A minibinder against a tail assembly chaperone

The target, a tail assembly chaperone from Alphaproteobacteria (possibly one domain of it): MGDEIKTSAEAMEQAAGPRMHEVHTDDTTPNTRDQALPKKVKSQPVDQKSPAQWAYERTVVYLKKFEESLDDQHEVAMGFVGADAGVLRIEGMGYFDPDIVTFYGADPTGAKMQLVQHVSQLSVVFRALPKAVEQKAPNRIGFKLAQDLDTA

The starting binder, 91 residues long: DAASFLFGGSFSEKEKRDFFKQVYEMIRDYFDYVKKKMDTSSEIGKEIIAAFKNFKDAYKKVIKDVENKELYNEFMAKKQKLSAAFYKLSQ

Here is the predicted structure of the unmutated complex.
């Protein structure tokens, strides 16, 4: 009894893992392609990731993509919709299995904070803020976090 | 008010659509994970399934009219109710 043989397309879809698809109507927003995704994100099927891991990885991908659209005078901040806390300049992210995502950074006053959220509470937007005048370059935390996901 | 954060500033129609889609997909994926592990016939299991259906219905409405503040408020209210139901399960 021979095993069922998958078509080439079916085999490539299973091997590729999760994919991101974006369509933009302006010409200034870069296209996102499968080979642009970090190796860990692309190589592991979603059903083999915890909710925390998947939410973390997806947020990192969105964050890096948003940063790609920014000029060198702006850096990203996160807003958490439904809270009146304003925006957070992100300095780090983490997750704790199975369903907790963490955010580390500074509030608008510069005070350090850690935000701990259940994946069902996530409601994040990204905003571009001017970098601090004394900084030579904007912070690019999404690129740094994506590099971590590439070293798998 | 929560609507003011999303609607009162510089967020485009596309950015609002991306927000709703990203939130829905994260919660849908979490619901799928929880559903595989919970007793779907239990009182809390039935509550979670019903709350997700209501949240999904609110998503279907707001995604068709992302500038509608009333639909946004409905979406966020259903999200909060669903999150509360998930919290009860974790007790």
């Amino acid at each position: 009894m021979g095993d069922e043989i998958k078509t080439s397309a079916e085999a490539m879809e299973q091997a590729a893992g999760p994919r991101m698809h974006e369509v933009h109507t302006d010409d200034t927003t870069p296209n996102t392609r499968d080979q642009a995704l970090p190796k860990k994100v692309k190589s592991q099927p979603v059903d083999q990731k915890s909710p925390a891991q998947w939410a973390y990885e997806r947020t990192v991908v969105y964050l890096k993509k948003f940063e790609e659209s920014l000029d060198d005078q702006h850096e990203v901040a996160m807003g958490f919709v439904g809270a009146d806390a304003g925006v957070l300049r992100i300095e780090g992210m983490g997750y704790f299995d199975p369903d907790i995502v963490t955010f580390y950074g500074a509030d608008p006053t510069g005070a350090k904070m850690q935000l701990v959220q259940h994946v069902s509470q996530l409601s994040v937007v990204f905003r571009a803020l001017p970098k601090a005048v004394e900084q030579k370059a904007p912070n690019r935390i999404g690129f740094k976090l994506a590099q971590d996901l590439d070293t798998a | 008010d929560a609507a003011s954060f999303l609607f009162g500033g510089s967020f485009s129609e596309k950015e609002k659509r991306d927000f709703f889609k990203q939130v829905y997909e994260m919660i849908r994926d979490y619901f799928d994970y929880v559903k595989k592990k919970m007793d779907t016939s239990s009182e809390i299991g039935k509550e979670i399934i019903a709350a997700f259906k209501n949240f999904k219905d609110a998503y279907k409405k707001v995604i068709k009219d992302v500038e509608n503040k009333e639909l946004y408020n409905e979406f966020m209210a259903k999200k909060q109710k669903l999150s509360a139901a998930f919290y009860k399960l974790s007790q």

The site combined a helical face of the target, bearing Pro51, Trp54, Arg58 and Tyr62, with a stretch of strand, loop and short helix from His118 to Arg127. The binder's second helix lay across both, flanked by its first helix, the following loop and its fourth helix. All structures and effects on binding described here were computed predictions, plausible but never measured. Each mutant was made from the best design so far, called the reference, and compared with it.

The first mutant carried D29N. In the binder's second helix, Asp29 had formed a salt bridge with the target's Arg58 and had both leaned on and hydrogen-bonded to its Trp54. The mutant was far less likely to bind, by the model, and had no reliable placement on the target. Asparagine is nearly the same shape as aspartate but neutral, so the lost charge pairing was the likely cause.

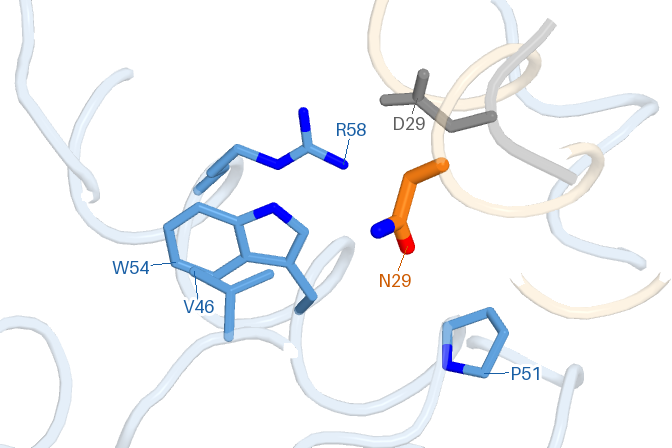
D29N near the target's Trp54 and Arg58, with the old side chain gray, the new one orange and target residues blue. In every panel, a dashed line is a polar contact in that particular model; only those that persist from model to model count as bonds in the text.

K14L altered the beginning of that helix, where Lys14 had rested against the target's His24. It scored below the reference, and its position on the target became uncertain. A long, charged side chain may have suited this spot better than a branched hydrocarbon, though that contact explained little.

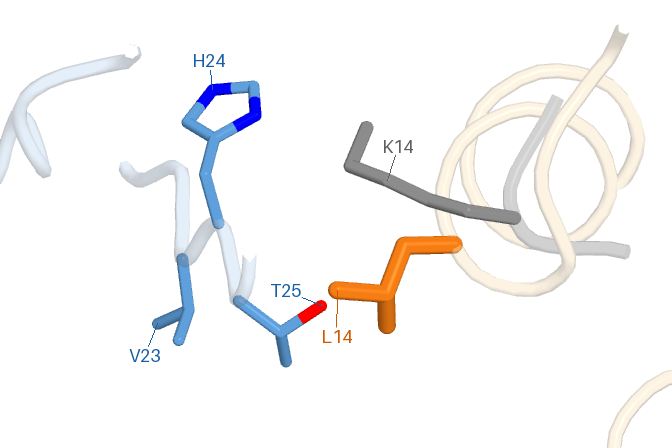
K14L beside the target's His24.

Q22L, E67N and Y87M came together. The binder's Gln22 had touched the target's Tyr62, while Glu67, in a loop, and Tyr87, in the fourth helix, had no lasting partners. The mutant scored level with the reference and was set aside. Leu22 reached Arg58 as well as Tyr62, and the other two positions stayed free. The binder's Asp29 lost its hydrogen bond to Trp54, which suggested that this bond was dispensable.

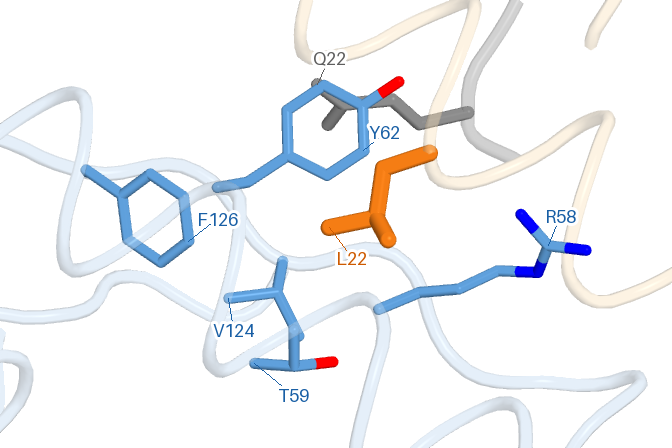
Q22L with the target's Arg58, Thr59 and Tyr62.

Another mutant combined F11L, E25V and Y33F. The binder's Phe11 had lain on the target's Val125 and Arg127, Glu25 had paired with Arg58, and Tyr33 had met Pro51. Predicted binding was essentially unchanged, and the reference stayed. The binder shifted, with Leu11 only grazing Arg127, Val25 resting on Tyr62 and Phe33 reaching both Pro51 and Trp54. The new packing may have offset the lost salt bridge.

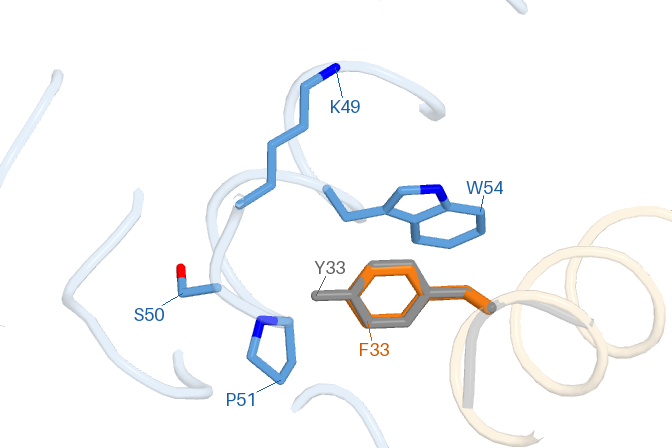
Y33F near the target's Pro51 and Trp54, with the old binder laid onto the new pose.

F5L, M26Y and D29E changed the first and second helices. Phe5 had covered the target's Gly79, Val81 and Val125, Met26 had lain against Arg58 and Leu122, and Asp29 had engaged Trp54 and Arg58. By the model, this mutant was less likely to bind. No dependable pose emerged. Lost aromatic surface, crowding by tyrosine or an overlong acid could each have been responsible.

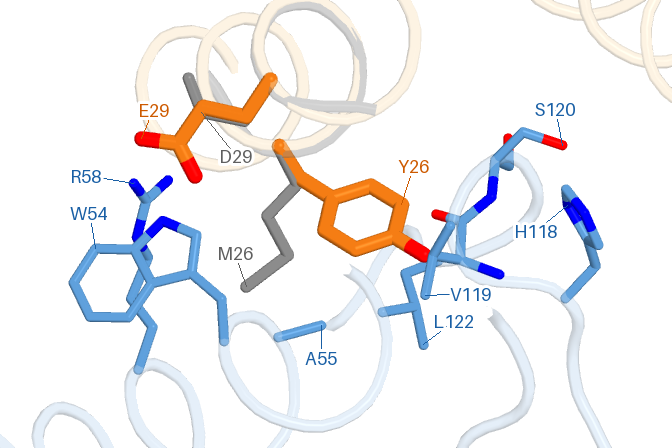
M26Y and D29E near the target's Trp54, Arg58 and Leu122, with the mutant laid onto the earlier pose.

Q22L was next paired with M76F. Gln22 had touched the target's Tyr62, and Met76, in the fourth helix, had just brushed its Val81. The pair scored far below the reference and could not be placed with confidence. Since Leu22 had been tolerated earlier, suspicion fell on the rigid ring at position 76.

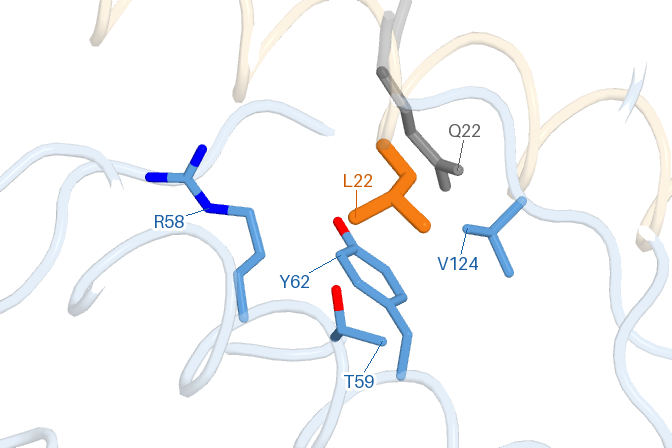
Q22L with the target's Arg58 and Tyr62.

K14I and M76E replaced the lysine that met the target's His24 and the methionine at the edge of its Val81. The mutant was less likely to bind, by the model, and its pose was unsettled. This echoed K14L, although a charge placed near a nonpolar valine might also have been costly.

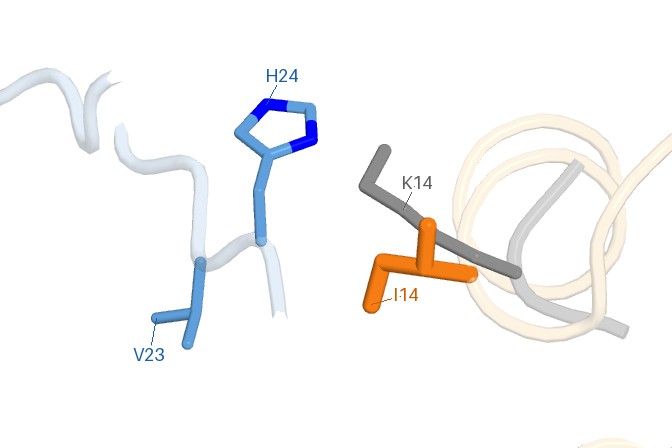
K14I beside the target's Val23 and His24.

Q22L was then combined with M26I, one helical turn along. Gln22 had contacted the target's Tyr62, and Met26 its Arg58 and Leu122. This mutant scored far above the reference and replaced it. Leu22 now nestled among Arg58, Thr59 and Tyr62, while Ile26 sat on Ala55 and Val119. The binder's Glu15 and Asp18 reached the target's Phe66 and Tyr62, and its Asp29 gave up the hydrogen bond to Trp54. Compact nonpolar side chains probably seated the helix more snugly. Leu22 had brought no gain in other company, which pointed to Ile26 or the pairing, but M26I was never tested alone.

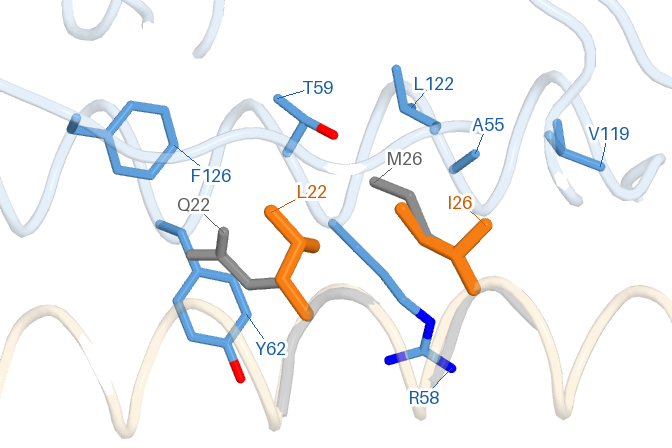
M26I and Q22L among the target's Ala55, Arg58, Tyr62 and Val119, with the old binder laid onto the new pose.

K14E and K79I were made on this new reference, in which Lys14 lay near the like-charged Lys65 of the target and Lys79, in the fourth helix, hydrogen-bonded to its Ser123. The mutant was much less likely to bind, by the model. It had no trustworthy pose, so any relief of repulsion was evidently not enough. Isoleucine could not keep the hydrogen bond, but either change might have done the damage.

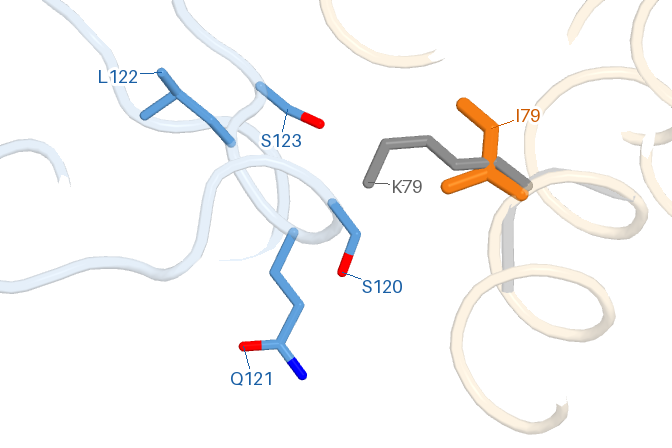
K79I near the target's Gln121 and Ser123, with the mutant laid onto the earlier pose.

K37R and S90L changed residues of the second and fourth helices that had no stable contact with the target. The pair scored below the reference. Neither new side chain found a partner, and the contacts offered no explanation.

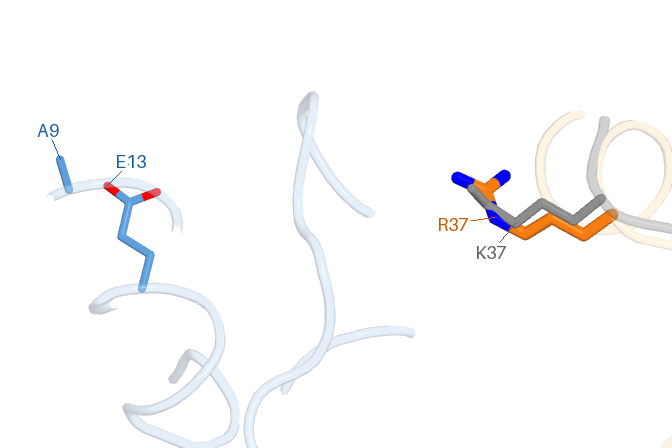
K37R with the target's Ala9 and Glu13.

E15D, L22E and Y30F all fell in the second helix. Glu15 had rested on the target's Phe66, Leu22 on Arg58, Thr59 and Tyr62, and Tyr30 among Pro51, Asp99, His118, Val119 and Ser120. The mutant scored far below the reference, with no convincing pose. Charging a well-packed position and removing the tyrosine hydroxyl near polar partners were both plausible causes, and the shortened acid could not be excluded.

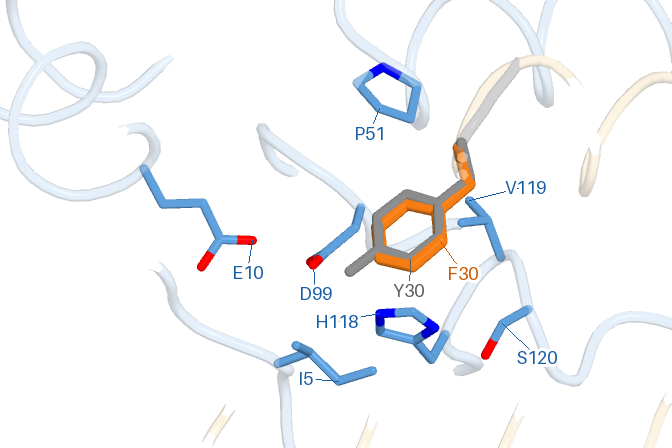
Y30F among the target's Pro51, Asp99 and His118, with the mutant laid onto the earlier pose.

V23T changed a second-helix valine that had sat against the target's Ser123. The model made this mutant more likely to bind, and it became the reference. Thr23 only skimmed Leu122, Ser123 and Val124, but the binder's Leu22 gained the target's Phe126, Ile26 gained Leu122, and Ser83 hydrogen-bonded to Gln121. Threonine keeps valine's shape while adding a hydroxyl, which perhaps suited the polar serine and let neighbouring residues settle closer.

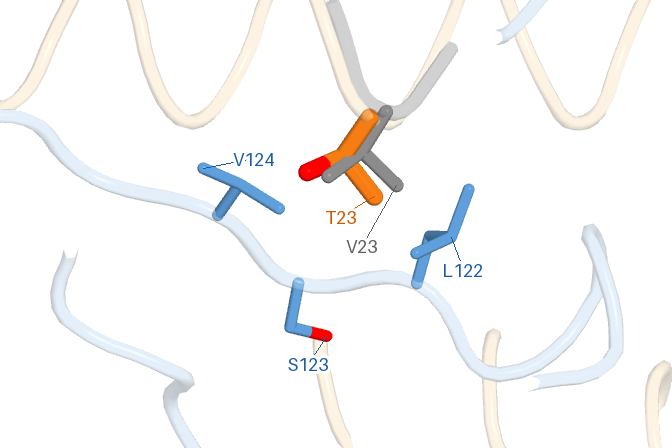
V23T beside the target's Leu122, Ser123 and Val124.

E15T, R28E and K37R followed, all in the second helix. Glu15 had touched the target's Phe66, Arg28 had stood near the like-charged Arg58, and Lys37 by then hydrogen-bonded to Gln44. This mutant scored above the reference, and all three changes were carried forward. Thr15 lightly touched Phe66, Val125 and Phe126, while Glu28 and Arg37 had no steady partners. Relief of repulsion from Arg58 was an attractive explanation, though no mutant isolated it.

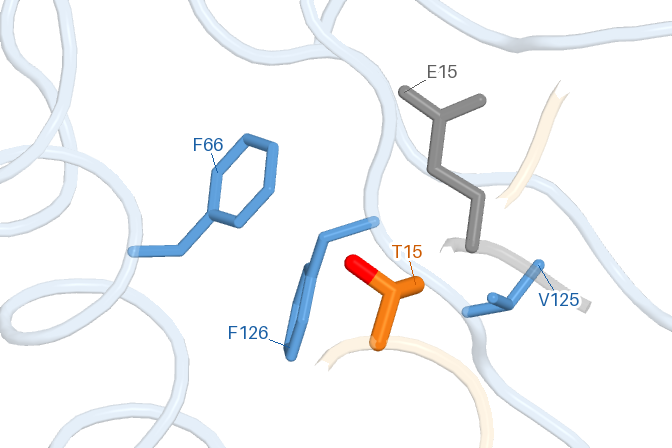
E15T near the target's Phe66, Val125 and Phe126.

G9L and F11L altered the binder's first loop, where Gly9 had been free and Phe11 had covered the target's Val125 and Arg127. The mutant was about as likely to bind, by the model, and was not kept. Leu9 packed against Arg127, while Leu11 made only glancing contact with the strand, so gain and loss may have cancelled.

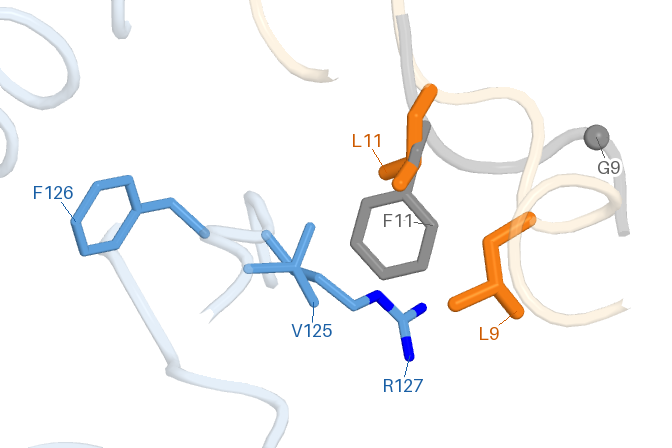
F11L and G9L along the target's Val125, Phe126 and Arg127.

Y87M, made alone, replaced a fourth-helix tyrosine with no regular partner. It scored on a par with the reference, which was retained. Met87 reached the target's His118, but the binder's Ser83 lost its hydrogen bond to Gln121, apparently an even trade.

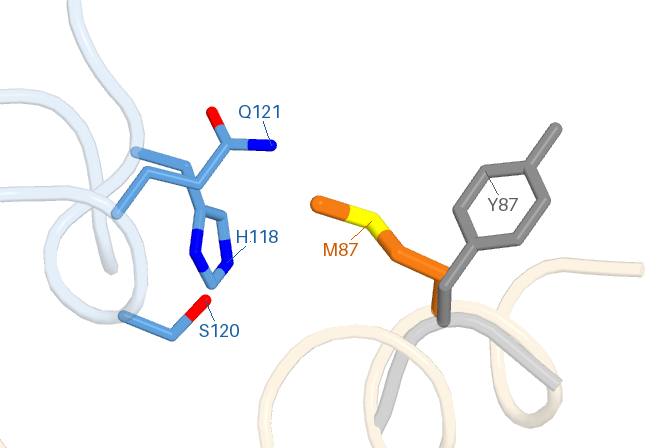
Y87M near the target's His118, Ser120 and Gln121.

The best design therefore carried E15T, Q22L, V23T, M26I, R28E and K37R. It was far more likely to bind than the starting design, by the model, and its interface was confidently predicted.

Its sequence: DAASFLFGGSFSEKTKRDFFKLTYEIIEDYFDYVKKRMDTSSEIGKEIIAAFKNFKDAYKKVIKDVENKELYNEFMAKKQKLSAAFYKLSQ

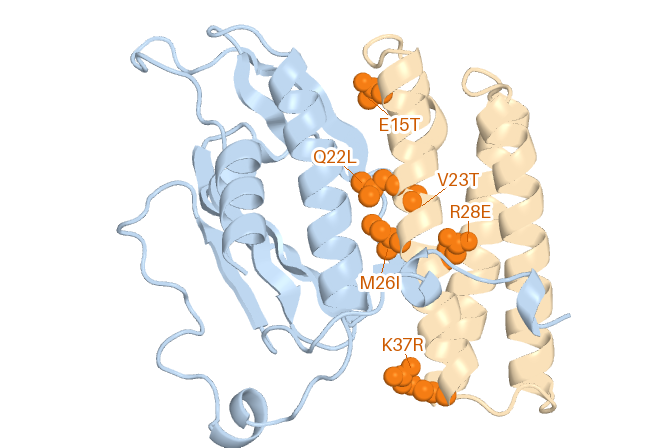
The final complex, with the target pale blue, the binder pale orange and side chains that differ from the start as orange spheres.

Overall, the predictions favored a binder with compact nonpolar side chains at positions 22 and 26, filling the surface between the target's Ala55, Tyr62, Val119 and Phe126, and a small polar threonine at 23. The target's Arg58 was best met by aspartate at 29, with Glu25 as a more replaceable partner and possibly no positive charge at 28. The best design also kept Phe5 and Phe19 on the target's Val81 and Val125, Tyr30 between its Pro51 and His118, and Lys79 and Ser83 hydrogen-bonded to its Ser120 to Ser123 stretch, although none of these was tested singly. The predictions argued against neutralizing Asp29 or replacing Lys14 and, on the weaker evidence of combined changes, against an acid at 22, tyrosine at 26, and a ring or charge at 76. Extra contacts at the margins, at positions 9 and 87, brought no net predicted gain.